The target is a putative phage integrase from Termititenax.

Target sequence: MKICNETEIKKLFGDRKTPSETLYYMALCYYSALRVSEALQYDGSNIITGKGGHERFVYFSKEAEKYAADVNSKQLTRHAIYNRVYRASARALGYGISPHDLRRSRATVLYKKTHNISKIQMLLGHKDASTTFQYIIYEENDVEKTYRFCFSR

Starting minibinder sequence: MSKETEEFLNEIDEAVDKNLDDDYDFELHFFPSDDKNKGELIIPIFKNDIPKIIISATEDAFEVVLKRGEYTPQEIKMLEEASEVVEKYRKVFQ

Modelled complex:
Amino acid sequence: MKICNETEIKKLFGDRKTPSETLYYMALCYYSALRVSEALQYDGSNIITGKGGHERFVYFSKEAEKYAADVNSKQLTRHAIYNRVYRASARALGYGISPHDLRRSRATVLYKKTHNISKIQMLLGHKDASTTFQYIIYEENDVEKTYRFCFSR
Amino acid sequence: MSKETEEFLNEIDEAVDKNLDDDYDFELHFFPSDDKNKGELIIPIFKNDIPKIIISATEDAFEVVLKRGEYTPQEIKMLEEASEVVEKYRKVFQ
């Protein structure tokens, strides 16, 4: 499992070969810490409505908007986002990451700076602070090995 | 990417997404066959942002390679439908 530091994030977003629509979705997953499903439905509103009608607030969308030059582009599919993020990160960082790695990296960076679980809970849209605490401190060696092994093919 | 592979990925996306509520998200990582390897689809499924189920699908197998705790009814239904889509599109892994 990979947690990118801010230097790695700068390298990732600074890669001139990465298409603008890929940068846009990467920025939604990093700065706003959106899930891929949320990024796919995001329309510029600060509110996302889930499958059950549950609403959550989108924070830091201004940071992603600087990459929105192609806001009118066709929306990517879920598998296209995963492939593009993996390829962009492999090129820029020397190893592939996933959109979920970006979401986790953002939460980790902000937690280290603020030590404020409630703010991270709001960023991630978690109903319970305990979920957020588990997410931040989560470490799973066997899961990481399985996940990263599949990407090393 | 072939039209059949694109149809497969769209159908598998729908099978997973429609069966899971807002507590879940997932990823689709498709690795096409090459000279050395058969094709493979890896589906990590997160509940409350923590990996709960990881599926590895190939031409020959649909396997859960990680499982945390017991399956919920929506997870069981998702697994059943995803396995049917993988079977329908077995040839995309060749």

All structures and effects on binding described here are computed predictions, presumably reasonable guesses, and none has been measured.

What happens when the starting binder takes Asp49→Ala and Arg68→Val?

Prediction: The design ranks far lower than the start, which remains the reference, the best design so far. In a binder loop, Asp49 forms salt bridges with target Arg35 and Arg103 and hydrogen bonds with His100 and His126. Alanine keeps only the contact with target Tyr135. Val68 newly meets target Val143, but that probably cannot offset the lost polar network.

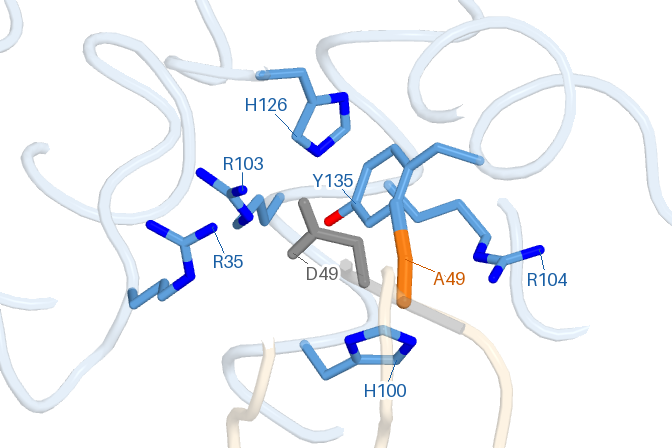
Asp49→Ala is shown near target Arg35, Arg103 and His126, with the old side chain gray, the new one orange and target residues blue. The close-ups each come from a single predicted structure, whose polar contacts are dashed; the description keeps to bonds found in a majority of the models.

How does the binder fare with Glu27→Leu and Phe46→His?

Prediction: It ranks far lower and has no reliable placement on the target. In the reference, Glu27 on the binder's first strand hydrogen bonds to target Ser98, Tyr147 and the His100 backbone, while Phe46 on the second strand rests against His100. Leucine's side chain cannot make such bonds, though either replacement could be responsible.

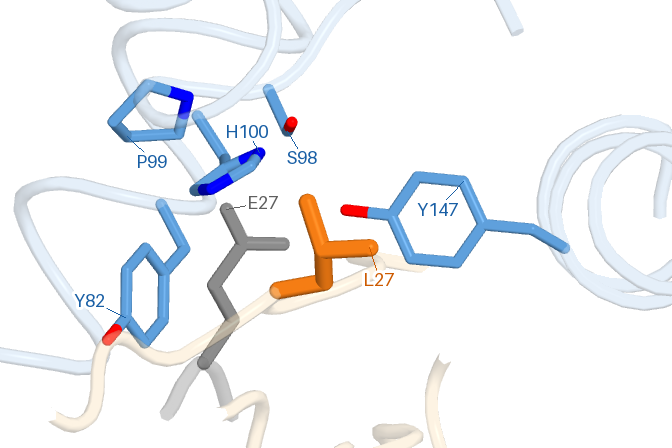
Glu27→Leu is laid onto the earlier pose beside target Ser98, His100 and Tyr147.

What about Asp23→His with Ile54→Leu?

Prediction: This design falls far below the reference, with its binding mode uncertain. Histidine removes the negative charge that pairs the binder's loop residue Asp23 with target Lys127. Ile54, on the third strand, has no consistent target contact, so any harm there might come through the binder's own packing.

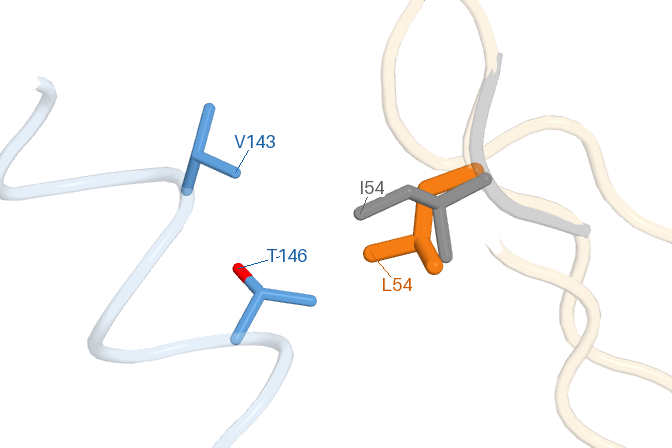
Ile54→Leu is laid onto the earlier pose near target Val143 and Thr146.

What do Asp17→Glu and Asp49→Asn do?

Prediction: The pair ranks much lower. Glu17, in the binder's first helix, preserves the salt bridges to target Lys51 and Arg78. Asn49 still hydrogen bonds to target His100, Arg103 and His126, but being neutral it forms no salt bridge with Arg35 or Arg103. Together with the alanine result, this suggests that position 49 needs a negative charge.

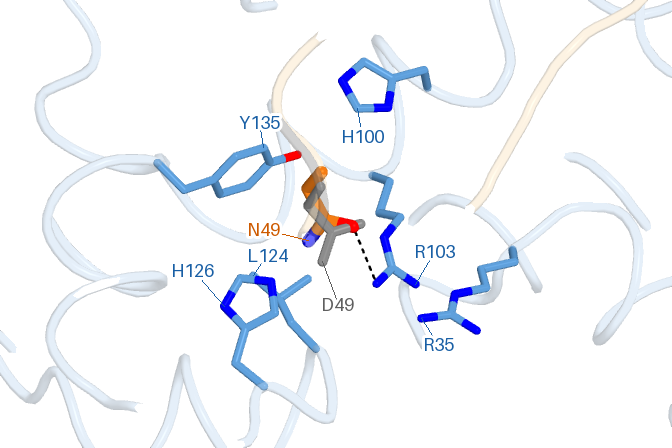
Asp49→Asn is shown among target Arg35, His100, Arg103 and His126.

Where do Glu27→Ala and Leu28→Ile leave the design?

Prediction: It lands far lower, and no dependable complex emerges. Alanine removes the hydrogen-bonding side chain at binder position 27. Its neighbor Leu28 lies against target Arg78, His79 and Tyr82, where isoleucine, which branches closer to the backbone, may fit differently. The effects cannot be separated.

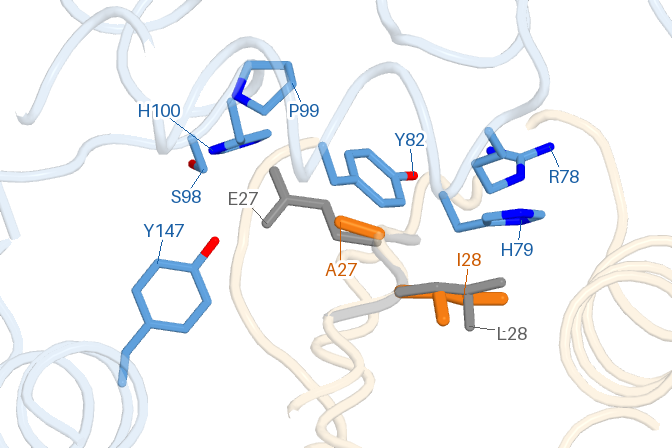
Glu27→Ala and Leu28→Ile are laid onto the earlier pose near target Arg78, His79, Tyr82 and Ser98.

How does Glu27→Asn combined with Gly39→Leu compare?

Prediction: It too ranks far lower, without a trustworthy pose. Asparagine is polar, but shorter than glutamate and uncharged, so it may fail to engage target Ser98 and His100. The binder's Gly39 only grazes target Arg153, although leucine could strain the loop it sits in.

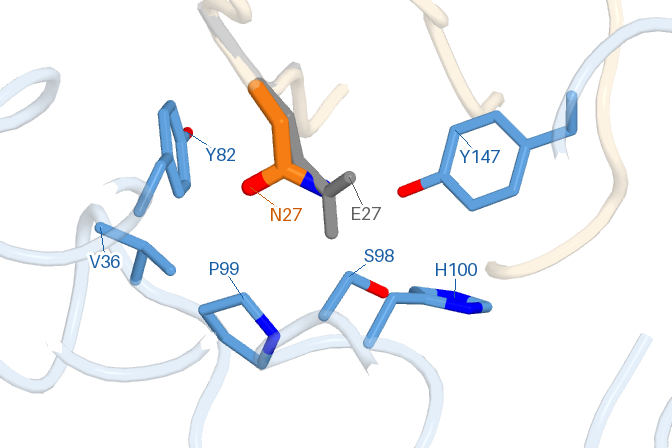
Glu27→Asn is laid onto the earlier pose beside target Tyr82, Ser98 and His100.

What follows from Asn10→His and Phe46→Thr?

Prediction: The ranking drops a long way, and the binder's position is unresolved. Asn10, in the first helix, only brushes target Thr77 and His79. Threonine removes the ring that covers target His100, which seems the likelier cause, though it is not tested alone.

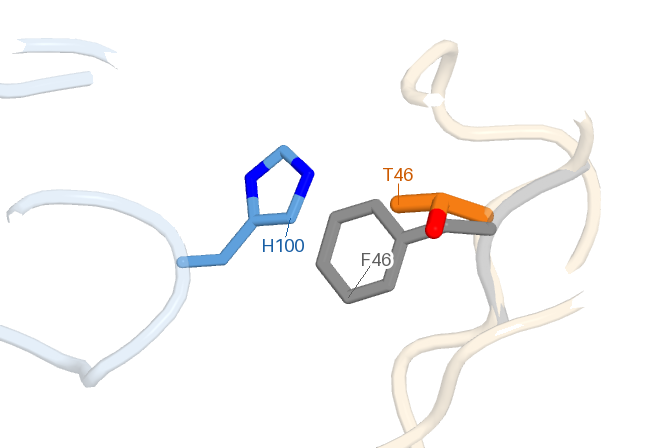
Phe46→Thr is laid onto the earlier pose next to target His100.

What if the binder carries Glu27→Arg and Phe31→Met?

Prediction: It ranks far lower and again cannot be placed with confidence. Arginine puts a long, positive side chain where glutamate accepts a hydrogen bond from the target's His100 backbone, a role it is poorly suited to. Methionine also removes the first-strand ring that lies against target Phe151 and Arg153.

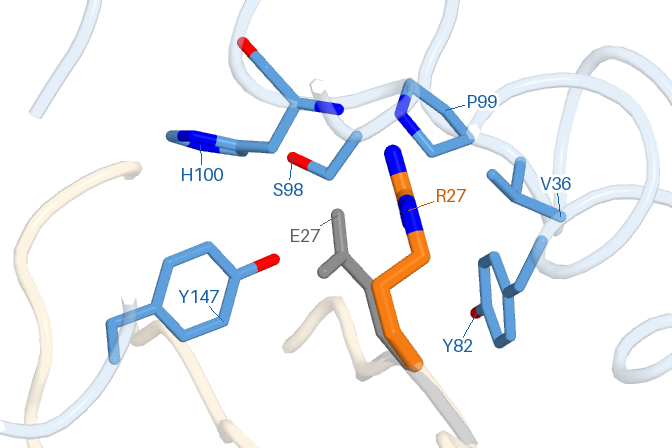
Glu27→Arg is laid onto the earlier pose near target Ser98, His100 and Tyr147.

What is the effect of Asp49→Glu and Pro51→Lys?

Prediction: This design ranks higher and becomes the reference, carrying both replacements forward. Glu49 keeps the charge and polar partners of aspartate and also presses against target His126. Lysine at binder position 51, on the third strand, gives up proline's contact with target Val143.

The pose shifts. Binder Phe62 and Val64 make backbone hydrogen bonds with target Phe149 and Tyr147, and binder Asp25 bonds to the target's Ser37 backbone, while binder Glu27 loses target Tyr82 and Tyr147. The new bonds may explain the gain, but neither replacement can claim it alone.

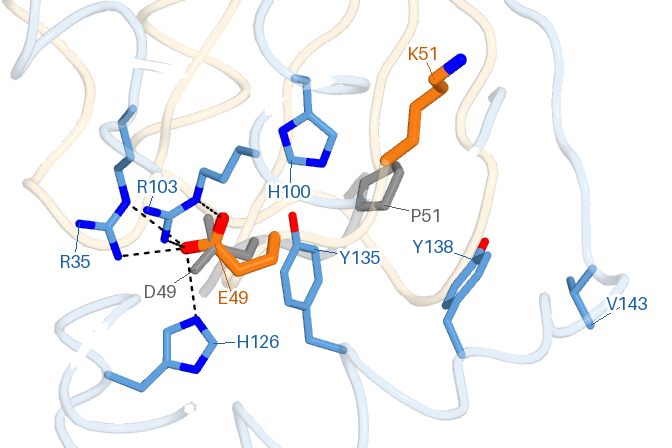
Asp49→Glu and Pro51→Lys are shown with target Arg35, Arg103, His126 and Val143.

How do His29→Arg and Phe46→Tyr affect this reference?

Prediction: They rank higher, and both are kept in the new reference. Arg29, on the binder's first strand, lies against target Tyr82 as histidine did, and Tyr46 keeps a ring against target His100. Arginine can stack on aromatic rings, and tyrosine adds a hydroxyl while preserving phenylalanine's shape. Still, the contacts do not explain the gain: the pose shifts again, and the backbone bonds from binder Phe62 and Val64 disappear.

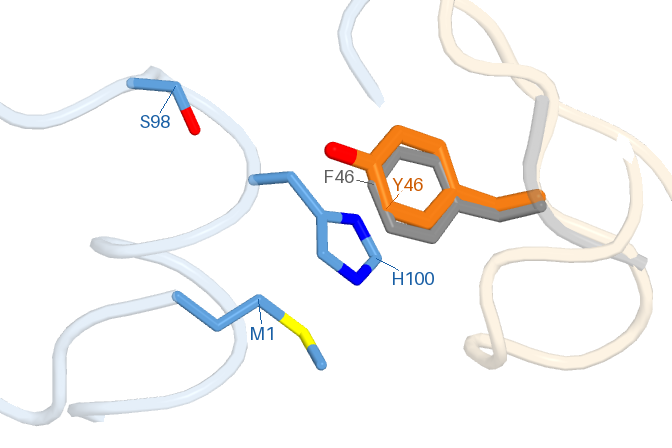
Phe46→Tyr is shown beside target Met1, Ser98 and His100.

What comes of Asp13→Glu with Asp22→His?

Prediction: The design ranks far lower. Glu13, in the binder's first helix, keeps the salt bridge with target Arg78. In the following loop, His22 touches target Lys51 and His54 but loses aspartate's contact with Gly50 and its hydrogen bond to the Lys51 backbone. The pose moves, and either that loss or the longer side chain at 13 could be the cause.

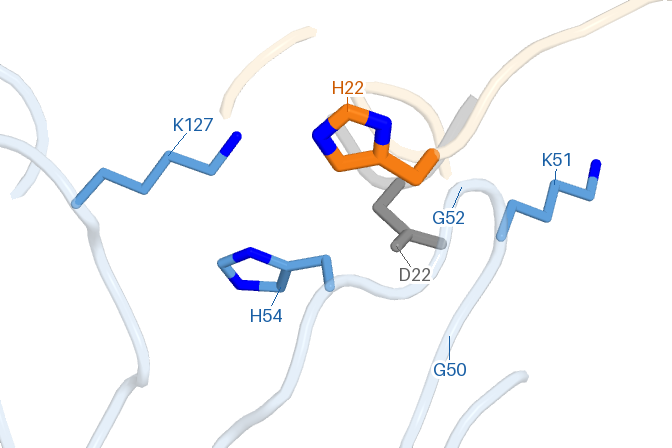
Asp22→His is shown near target Gly50, Lys51 and His54.

How does the binder respond to Glu49→Asp and Ala61→Glu?

Prediction: It ranks about level, so the reference is unchanged. The pose shifts, and the shorter Asp49 loses the salt bridge to target Arg35 while holding Arg103 and His126. Position 61, on the binder's fourth strand, makes no lasting target contact with either side chain. Either acid appears workable at 49.

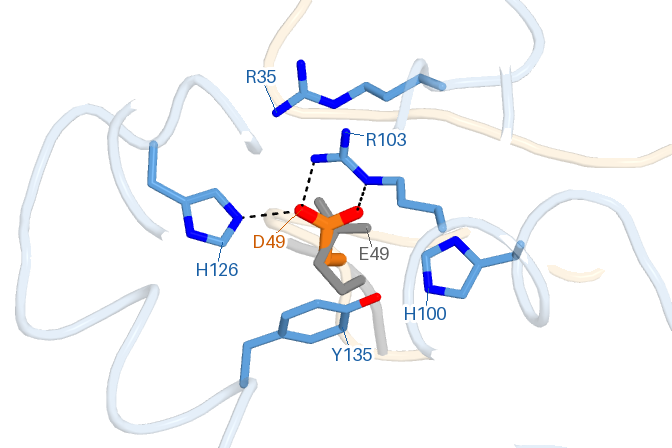
Glu49→Asp is shown with target Arg35, Arg103 and His126.

And Glu49→Asp together with Lys51→Pro?

Prediction: This pair ranks higher and becomes the reference, restoring the binder's starting residues at both positions. Asp49 keeps target Arg103 and His126, though not Arg35. Pro51 settles against target Met1 and Tyr138, whereas lysine had no stable partner. Binder Ile50 gains target Gln134 and Tyr135, and binder Asp22 pairs with target Lys127.

Comparison with the previous design points toward proline, although that design also carried Glu61. Since the opposite pair of replacements helped earlier, their value apparently depends on whether Arg29 and Tyr46 are present.

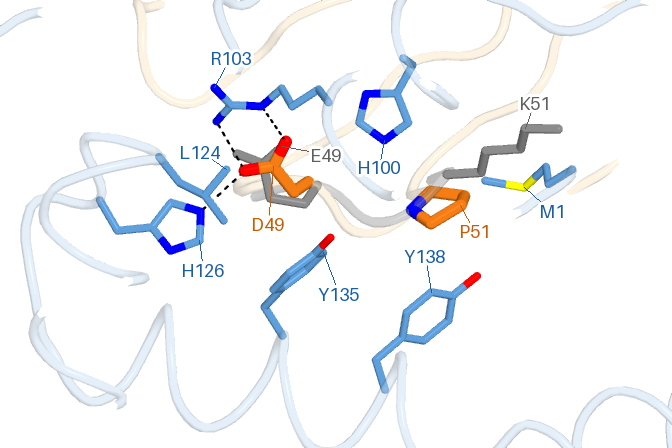
Glu49→Asp and Lys51→Pro are shown with target Met1, Arg103, His126 and Tyr138.

What happens with Asp17→Glu and Asp22→Trp?

Prediction: The ranking is essentially unchanged, and the reference stays. Glu17 holds target Lys51 but loses Arg78. Trp22 trades aspartate's polar bonds for contact with target His54 and Lys127, and binder Asp23 also loses its salt bridge to Lys127. The broad ring may compensate, so aspartate at 22 does not look essential.

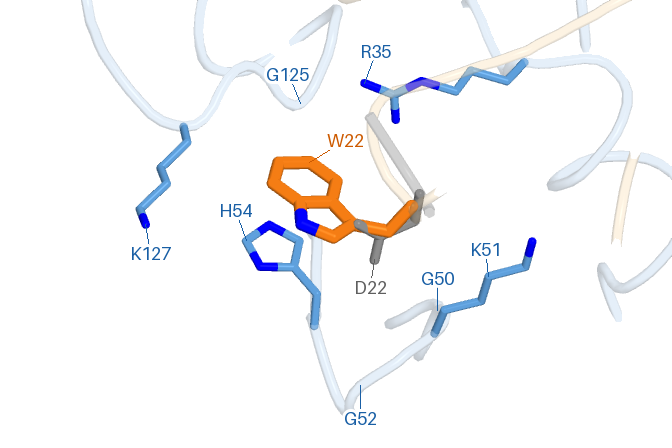
Asp22→Trp is shown near target Lys51, His54 and Lys127.

How do Asp13→Glu and Glu27→Gln turn out?

Prediction: They rank far lower, and neither is kept. Glu13 again pairs with target Arg78, though binder Asp17 loses that partner. Gln27 is nearly glutamate's shape, yet it loses the hydrogen bonds to target Ser98 and the His100 backbone and only skims the site. This suggests that charge matters at 27, but Glu13 also appears in another much lower design and may share the blame.

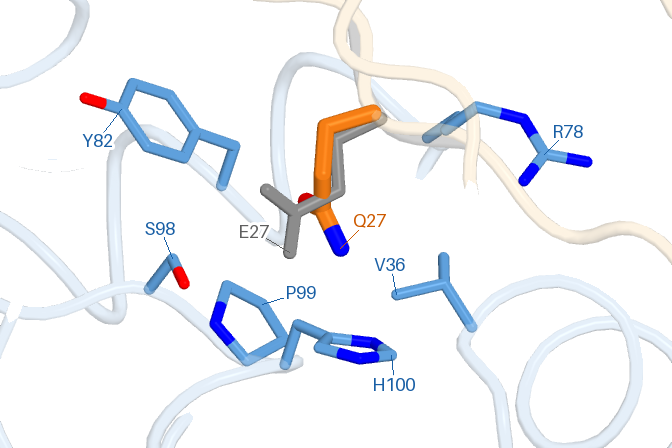
Glu27→Gln is shown near target Tyr82, Ser98 and His100.

The best design overall differs from the start only by His29→Arg and Phe46→Tyr. It ranks far higher than the start, and its interface is predicted with confidence.

Its sequence is: MSKETEEFLNEIDEAVDKNLDDDYDFELRFFPSDDKNKGELIIPIYKNDIPKIIISATEDAFEVVLKRGEYTPQEIKMLEEASEVVEKYRKVFQ

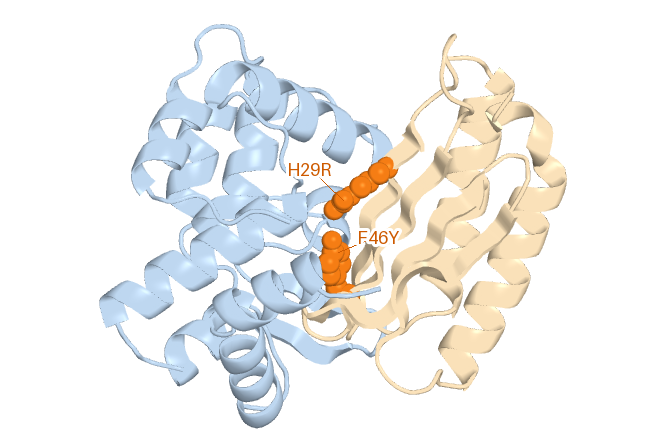
The whole final complex is shown with the target pale blue, the binder pale orange and the side chains that differ from the start as orange spheres.

What does this target want from a binder?

The predictions favor acidic side chains facing its basic and hydrogen-bonding groups. The clearest cases are binder Glu27, at target Ser98 and the His100 backbone, and aspartate or glutamate at binder position 49, at target Arg103 and His126. Binder Asp13, Asp17, Asp22, Asp23 and Asp25 add salt bridges across target Arg78, Lys51 and Lys127, although position 22 tolerates tryptophan in the combination tried.

Around these charges, the predictions favor a large aromatic ring at binder position 46 against target His100, with Tyr46 and Arg29, which meets target Tyr82, ranking best as a pair. Binder Leu28 supplies nonpolar contact at target Arg78 and His79, and binder Ile50 and Pro51 do so around target Tyr138.

They argue against replacing Glu27, neutralizing position 49, or putting histidine or threonine at 46, and they give reason for caution with Glu13, His22 and the pairing of His23 with Leu54. Because every design changes two residues at once, each of these preferences is an inference.